Q: The target is an ESAT-6-like protein from Nocardia: MAEGSLQADPAALRQAATDLRGHHFRLHEALSAIRAEHENLAQLWTGPAADHASAVWEELRPRLGQHIDKISEFATSLTTTANTLTEQDDQNADTVTSTTSSLDLP

The starting nanobody, numbered sequentially along its chain: QVQLVESGGGLVRTGGSLRLSCAASGSTLKNYFVKWYRQAPGLQREWIATISDVGLTRYASSVEGRFTGSRENEETVYLYLNNLEPEDTAVYYCEVENTKTGEAYWGQGTQVTVSS

Computed backbone of the complex, before any changes:
């Protein structure tokens, strides 16, 4: 239970970012699997209903990809925040050390 | 268009190792997910590994711990096959999929044969 770190823990933020990157990866894998199944189906199924299904897929796929990619952006934001907090903690420690050293100097 | 070349297949004994490669001709794999599949005689093609565009990996349970995917440069992705068993005998394929467009390309395959 540290003083000012109860709200944000750099290690916890980095772990959350790692978890989010894993989810991002698995969602893209799922999207890729759906694309592959659509391509297999298109070889076996033709006609107006098949054409409509393909049109829906072509509209949906890039939008799904864009939404999935927002998870990666969020993971990056968490990593950046964790790095900033680590730098602030290091700077605070350096400031205390420098202040103590100045007082100790003759 | 992306032209893919798999290589590194061959004949090895049980317990042996091979390194497969999937390389793009005239292009990079920078924005591509790379998936590895294999197809043994008489069986359906089986997914075995995915290597993301940033090097994250996932493996089928049948190969996890023995196979390692690696993205060592922008043109080539490797699949290291260790502790090979006769059941790993198959034609190994890479598929690459553009992360932005979803366009996918397949290689021709490379034969891996594991003898007793």
């Amino acid at each position: 239970m540290a003083e000012g770190s109860l709200q944000a823990d750099p290690a916890a933020l980095r772990q959350a970012a790692t978890d989010l990157r894993g989810h991002h990866f698995r969602l893209h894998e799922a999207l890729s699997a759906i694309r592959a199944e659509h391509e297999n189906l298109a070889q076996l199924w033709t006609g107006p209903a098949a054409d409509h299904a393909s049109a829906v897929w072509e509209e949906l796929r890039p939008r799904l990809g864009q939404h999935i990619d927002k998870i990666s952006e969020f993971a990056t934001s968490l990593t950046t925040t964790a790095n900033t907090l680590t730098e602030q903690d290091d700077q605070n420690a350096d400031t205390v050390t420098s202040t103590t050293s100045s007082l100790d100097l003759p | 268009q992306v032209q893919l070349v798999e290589s590194g297949g061959g004949l090895v004994r049980t317990g042996g190792s091979l390194r497969l490669s999937c390389a793009a001709s005239g292009s990079t794999l920078k924005n591509y997910f790379v998936k590895w599949y294999r197809q043994a005689p008489g069986l359906q093609r089986e997914w075995i590994a995915t290597i993301s565009d940033v090097g994250l990996t996932r493996y089928a349970s049948s190969v996890e711990g023995r196979f390692t995917g690696s993205r060592e440069n922008e043109e080539t992705v490797y699949l290291y096959l260790n502790n090979l068993e006769p059941e790993d005998t198959a034609v190994y394929y890479c598929e690459v999929e553009n992360t932005k467009t979803g366009e996918a390309y397949w290689g021709q395959g490379t034969q891996v044969t594991v003898s007793s």

All structures and binding changes here are computed predictions, not measurements.

Do D53N and V54D give this binder better predicted affinity than it starts with?

A: Yes, better. Neither CDR2 position had a steady contact before. Now Asn53 brushes the target's His24, and Asp54 its Arg21 and Ser72. A negative charge near Arg21 may help, though the mutations' effects can't be separated. Both carry forward.

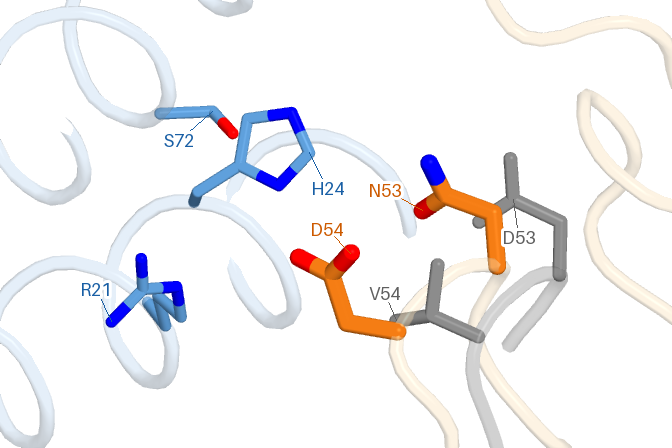
D53N and V54D near the target's Arg21, His24 and Ser72, with old side chains gray, new ones orange and target residues blue. These views use one predicted model apiece and draw its polar contacts as dashes; a bond that most other predictions lack is treated as absent in the text.

Q: Is the T101E variant predicted to strengthen or weaken binding?

A: Weaken it, so Thr101 stays. This CDR3 residue only grazes the target's Arg61. Glutamate might seem a natural partner for arginine, but the variant can't be placed reliably on the target, and the contacts don't say why.

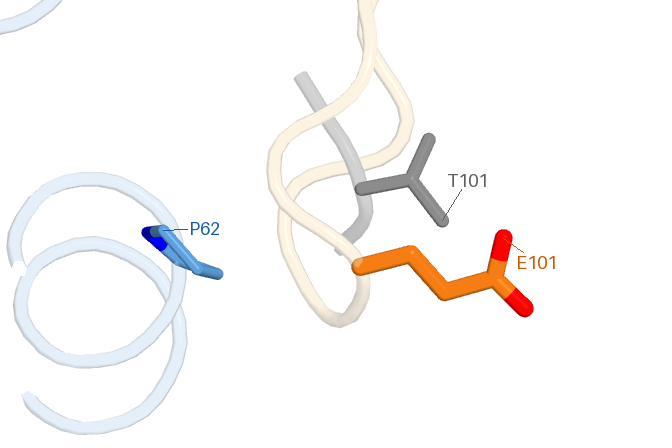
T101E beside the target's Pro62.

Q: Any predicted binding penalty from L56V and T57I?

A: None; it's a bonus, and both are kept. Val56 rests against the target's Arg21 and Phe25 as leucine did, and position 57 still just skims Phe25. Nearby, the binder's Phe33 now meets His24, while Asp54 settles against Arg21 and hydrogen-bonds to Ser72. The benefit may come from the loop seating more closely.

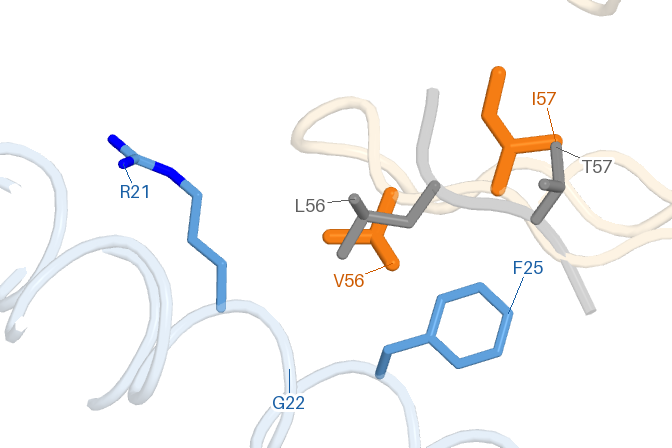
L56V and T57I with the target's Arg21, Gly22 and Phe25.

Q: What do F33Y and V56A do to the modelled strength of the complex?

A: They weaken it greatly, leaving no trustworthy binding arrangement, and are dropped. Phe33, in CDR1, lay against the target's His24, Phe25 and His28, and Val56 against Arg21 and Phe25. An added hydroxyl could crowd the first site, or alanine could underfill the second.

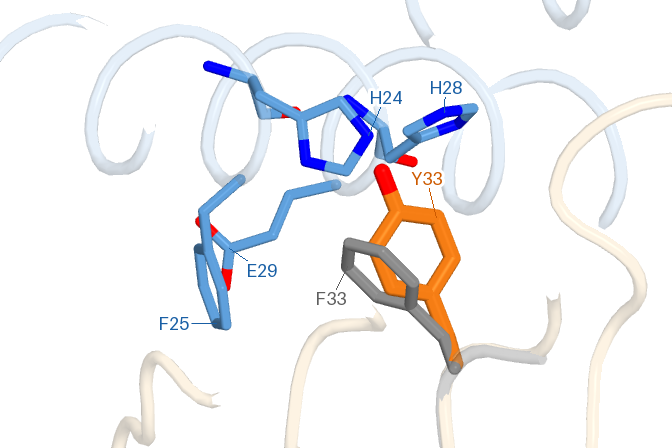
F33Y laid onto the earlier design's pose, with the target's His24, Phe25, His28 and Glu29.

Q: Would the binder be expected to bind better or worse after D54Q and V56L?

A: Worse, apparently, so neither stays. Asp54 had a salt bridge to the target's Arg21 and a hydrogen bond to Ser72; neutral, longer Gln54 only brushes those residues and His24. Leu56 keeps valine's partners. That makes position 54 the likelier cause, though leucine may contribute.

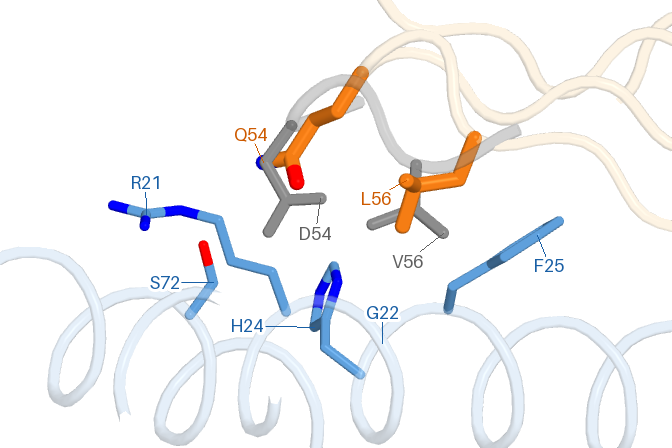
D54Q and V56L with the target's Arg21, His24, Phe25 and Ser72.

Q: Do R58N and T99S give better predicted affinity than the best design so far has?

A: No, far poorer, with no dependable placement, and both are discarded. The binder's Arg58 lay along the target's Phe25 and paired with Glu29. Thr99 sat against His28, hydrogen-bonding to Asp69 and, through backbone, to Arg61. Both replacements are smaller, so either might leave a gap.

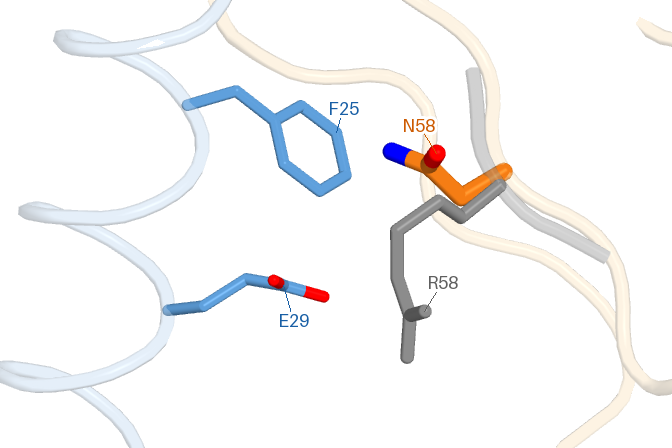
R58N laid onto the earlier design's pose, with the target's Phe25 and Glu29.

Q: Is T99V predicted to strengthen or weaken binding?

A: Weaken it sharply, so threonine remains. Valine has nearly the same shape, with a methyl replacing the hydroxyl. The hydrogen bonds to the target's Asp69 and Arg61 vanish, leaving faint contact with His28, Gly65 and Asp69. The binder's Glu97 and Lys100 also lose their salt bridges to Arg61 and Asp69, respectively. Threonine's polar group probably helps position this stretch of CDR3.

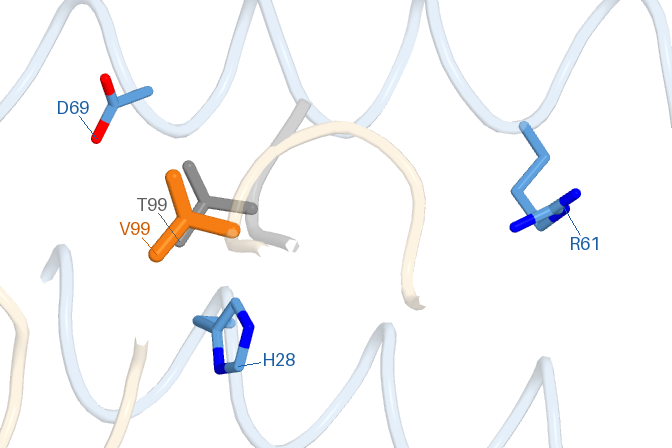
T99V with the target's His28, Arg61 and Asp69.

Q: Is a binding penalty expected from S52T and V56D?

A: Yes, a heavy one, and the pair is set aside. Ser52 and Val56 both lay against the target's Phe25, and the variant has no convincing fit. Aspartate could in principle pair with the target's Arg21, but a charge beside Phe25's nonpolar ring may be costly. Threonine's extra methyl could also crowd that ring.

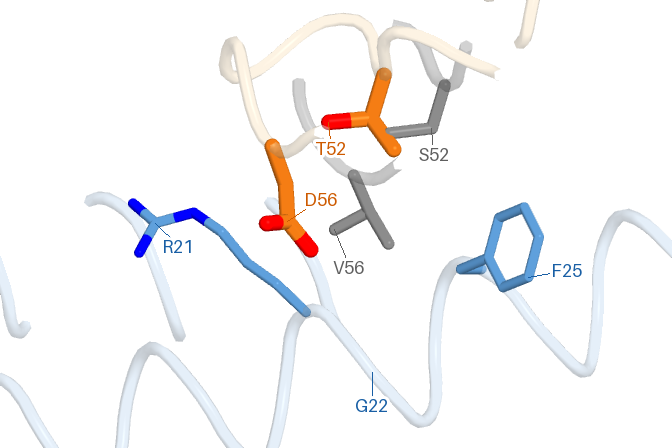
S52T and V56D with the target's Arg21, Gly22 and Phe25.

Q: What do F33W and A104V do to the predicted strength of the complex?

A: They weaken it substantially and aren't kept. Trp33 retains contact with the target's His24, Phe25 and His28, and Val104 presses on Arg35, which alanine only grazed. But the binder's Arg58 and Glu97 pack less closely with Glu29 and Ser32, respectively, and Lys100 loses its salt bridge to Asp69. Added bulk at either position may nudge the interface out of alignment.

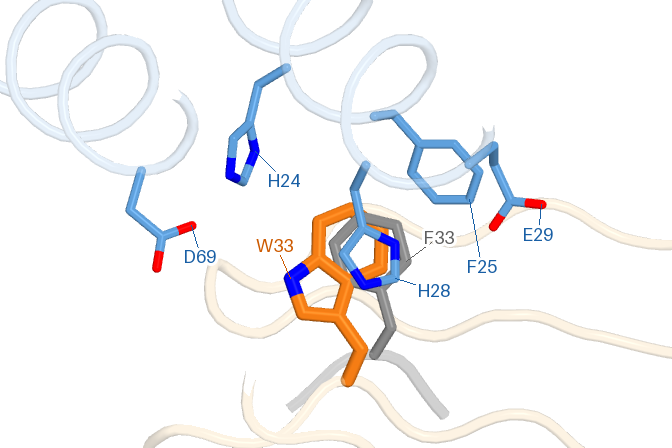
F33W with the target's His24, Phe25, His28, Glu29 and Asp69.

Q: Would the binder be predicted to bind better or worse after V56T and G102Y?

A: Much worse; the modelled arrangement becomes unreliable, and neither is retained. Threonine brings a hydroxyl to valine's site against the target's Arg21 and Phe25. Tyrosine adds a large, rigid ring where Gly102 lightly touched Arg35 and Arg61. Polarity at one site or bulk at the other could be responsible.

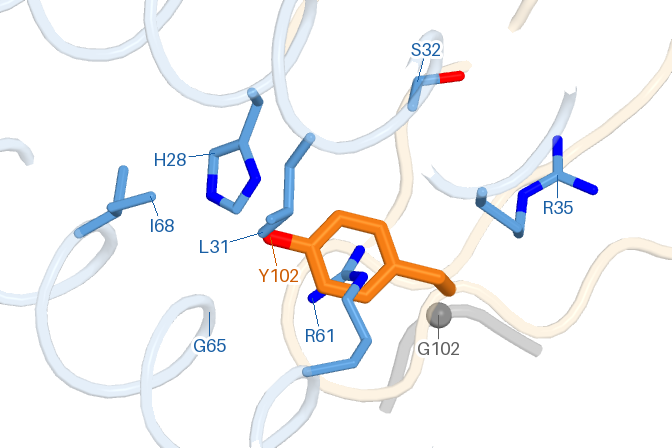
G102Y laid onto the earlier design's pose, near the target's Leu31, Arg35, Arg61 and Gly65.

Q: Do I57Y and T99I improve predicted affinity over the best design so far?

A: No, it is far poorer, with no credible docking, so both go. Ile57 only skimmed the target's Phe25, whereas Thr99 hydrogen-bonded to Asp69 and Arg61. Isoleucine lacks the hydroxyl, as valine did, which points toward position 99 without clearing Tyr57.

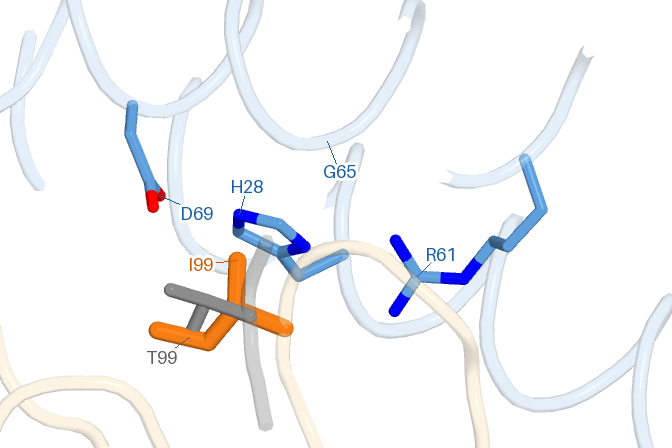
T99I laid onto the earlier design's pose, with the target's His28, Arg61, Gly65 and Asp69.

Q: Are V56I and E97D predicted to strengthen or weaken binding?

A: Neither; predicted binding stays about the same, and the best design so far stands. Ile56 covers the target's Arg21 and Phe25 like valine. The shorter Asp97 keeps the Ser32 hydrogen bond and Arg35 salt bridge, but loses close packing and the bridge to Arg61. The binder's Arg58 lets go of Glu29, and Thr99 loses its bond to Asp69. New backbone hydrogen bonds, from Thr101 to Arg61 and Gly102 to Arg35, may compensate.

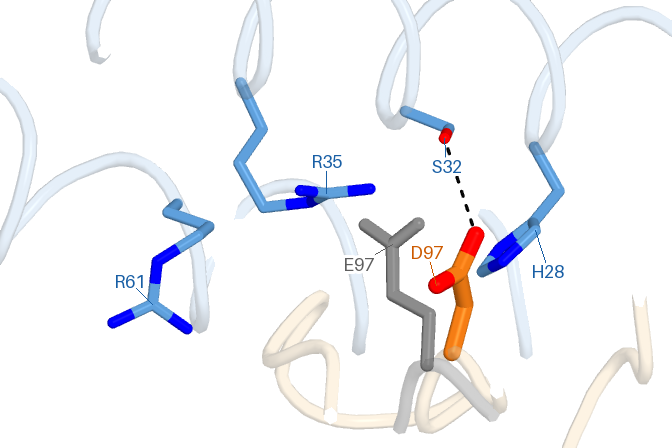
E97D with the target's His28, Ser32, Arg35 and Arg61.

Q: Any modelled binding penalty from V56T and E95D?

A: Yes, a large one, with no reliable fit, and both are left behind. Glu95 formed a salt bridge with the target's Arg35, which aspartate may be too short to reach. Thr56 again puts a polar group by Phe25; suspicion of it grows, but it never appears alone.

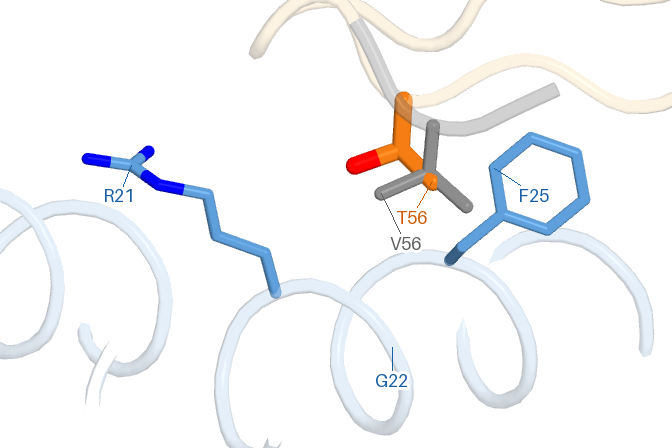
V56T with the target's Arg21, Gly22 and Phe25.

Q: What does G102I do to the computed strength of the complex?

A: It strengthens it greatly and carries forward. Glycine hardly reached the target's Arg35 and Arg61; isoleucine nestles against both, plus Leu31 and Gly65. It probably fills a hollow lined by leucine and the arginines' hydrocarbon stems, one that tyrosine may not fit. Elsewhere, the target's Glu29 trades its salt bridge with the binder's Arg58 for one with Lys35, and Asn53 gains a hydrogen bond to the target's Ser72.

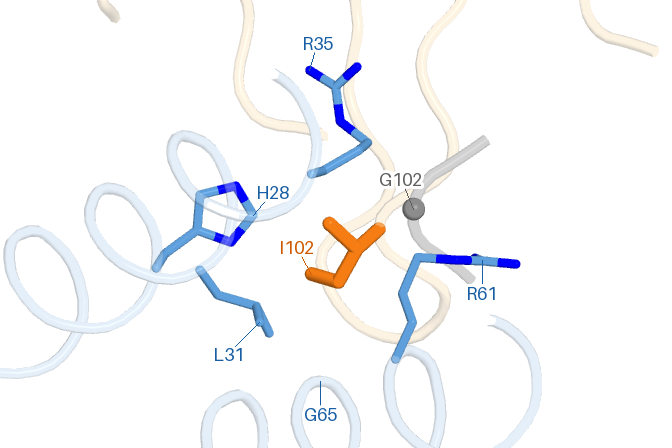
G102I with the target's Leu31, Arg35, Arg61 and Gly65.

Q: Would the binder be expected to bind better or worse after T50V?

A: Neither, it should be similar, so Thr50 stays. Both side chains lie against the target's Phe25, suggesting that shape matters more here than the hydroxyl. The binder's Asp54 loses its salt bridge to Arg21 without evident cost.

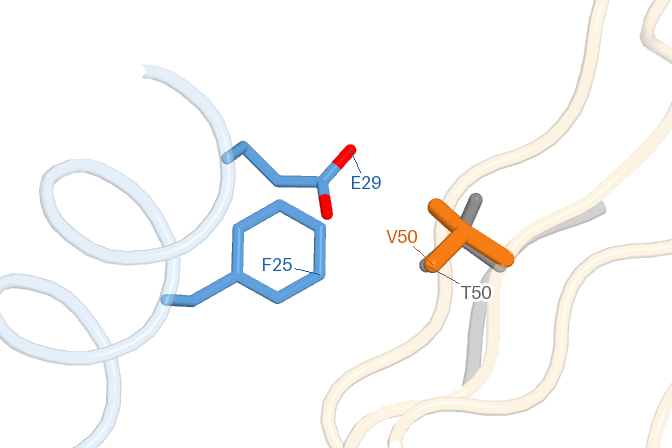
T50V with the target's Phe25 and Glu29.

Q: Do R58H and T101P give better predicted affinity than the best design so far has?

A: No, far poorer; the binder's placement turns uncertain, and neither is adopted. Histidine may not reproduce the way Arg58 lies along the target's Phe25. Thr101 made a backbone hydrogen bond to Arg61, and proline, which restricts the backbone and has no amide hydrogen, could disrupt it.

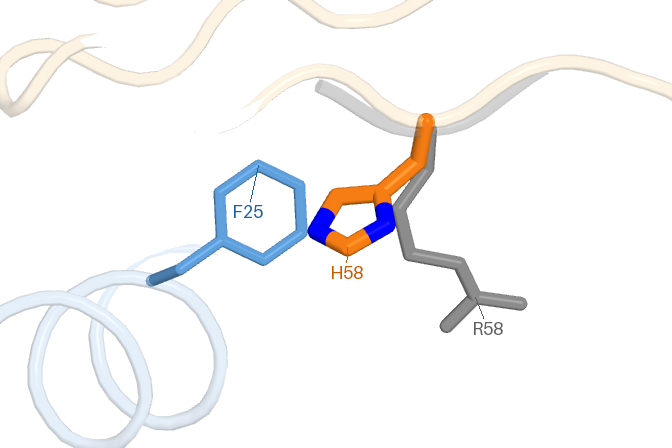
R58H laid onto the earlier design's pose, beside the target's Phe25.

Q: Are F33I and I102L predicted to strengthen or weaken binding?

A: Weaken it markedly, so both are dropped. Phe33 spanned the target's His24, Phe25, His28 and Glu29, while isoleucine holds only His28. Leu102 keeps Leu31 and Arg61 and adds His28, but gives up Arg35 and Gly65. The binder's Lys35 and Asn53 also lose their links to Glu29 and Ser72. Both replacements are hydrophobic, so shape is the likely issue at one or both sites.

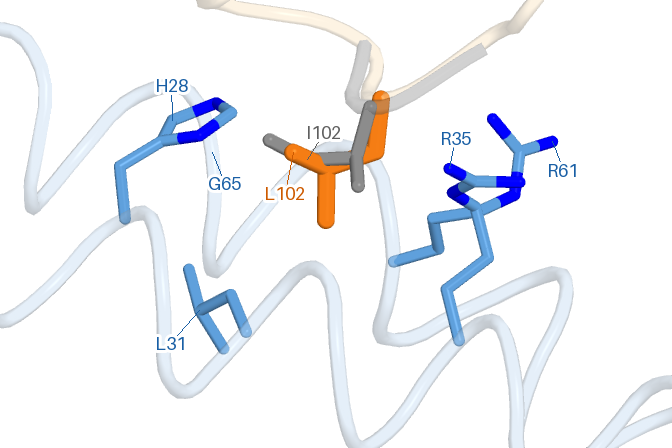
I102L with the target's His28, Leu31, Arg35, Arg61 and Gly65.

Q: Which design is best overall?

A: The one carrying D53N, V54D, L56V, T57I and G102I, predicted to bind far better than the start, with a confidently modelled interface: QVQLVESGGGLVRTGGSLRLSCAASGSTLKNYFVKWYRQAPGLQREWIATISNDGVIRYASSVEGRFTGSRENEETVYLYLNNLEPEDTAVYYCEVENTKTIEAYWGQGTQVTVSS

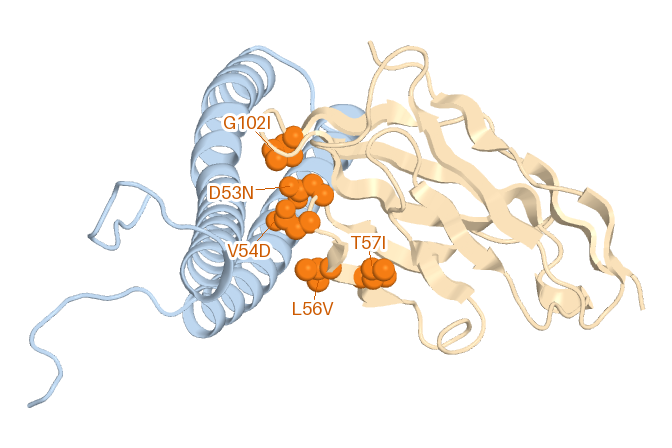
The final complex, target pale blue and binder pale orange, with side chains that differ from the start as orange spheres.

Q: What does this target want from a binder?

A: The predictions favor close coverage of its helical face around Phe25. On the binder, that means phenylalanine at 33, serine at 52, threonine or valine at 50, a branched hydrophobic residue such as valine at 56, and arginine's long chain at 58. Beside these, Asn53 and Asp54 hydrogen-bond to the target's Ser72, with Asp54 also facing Arg21.

In CDR3, they favor isoleucine at 102, the clearest single gain, against the target's Leu31, Arg35, Arg61 and Gly65. Acidic residues at binder positions 95 and 97 meet Arg35, Thr99 offers a hydroxyl to Asp69, and Thr101 makes a backbone bond to Arg61. The binder's Lys35 and Lys100 pair with the target's Glu29 and Glu73, though some salt bridges come and go at little predicted cost.

The clearest things to avoid are valine at 99 and glutamate at 101. Replacing Phe33 or Arg58, putting a tiny or polar residue at 56, shortening Glu95, and using tyrosine or leucine at 102 also look unfavorable, but that evidence comes only from paired mutations.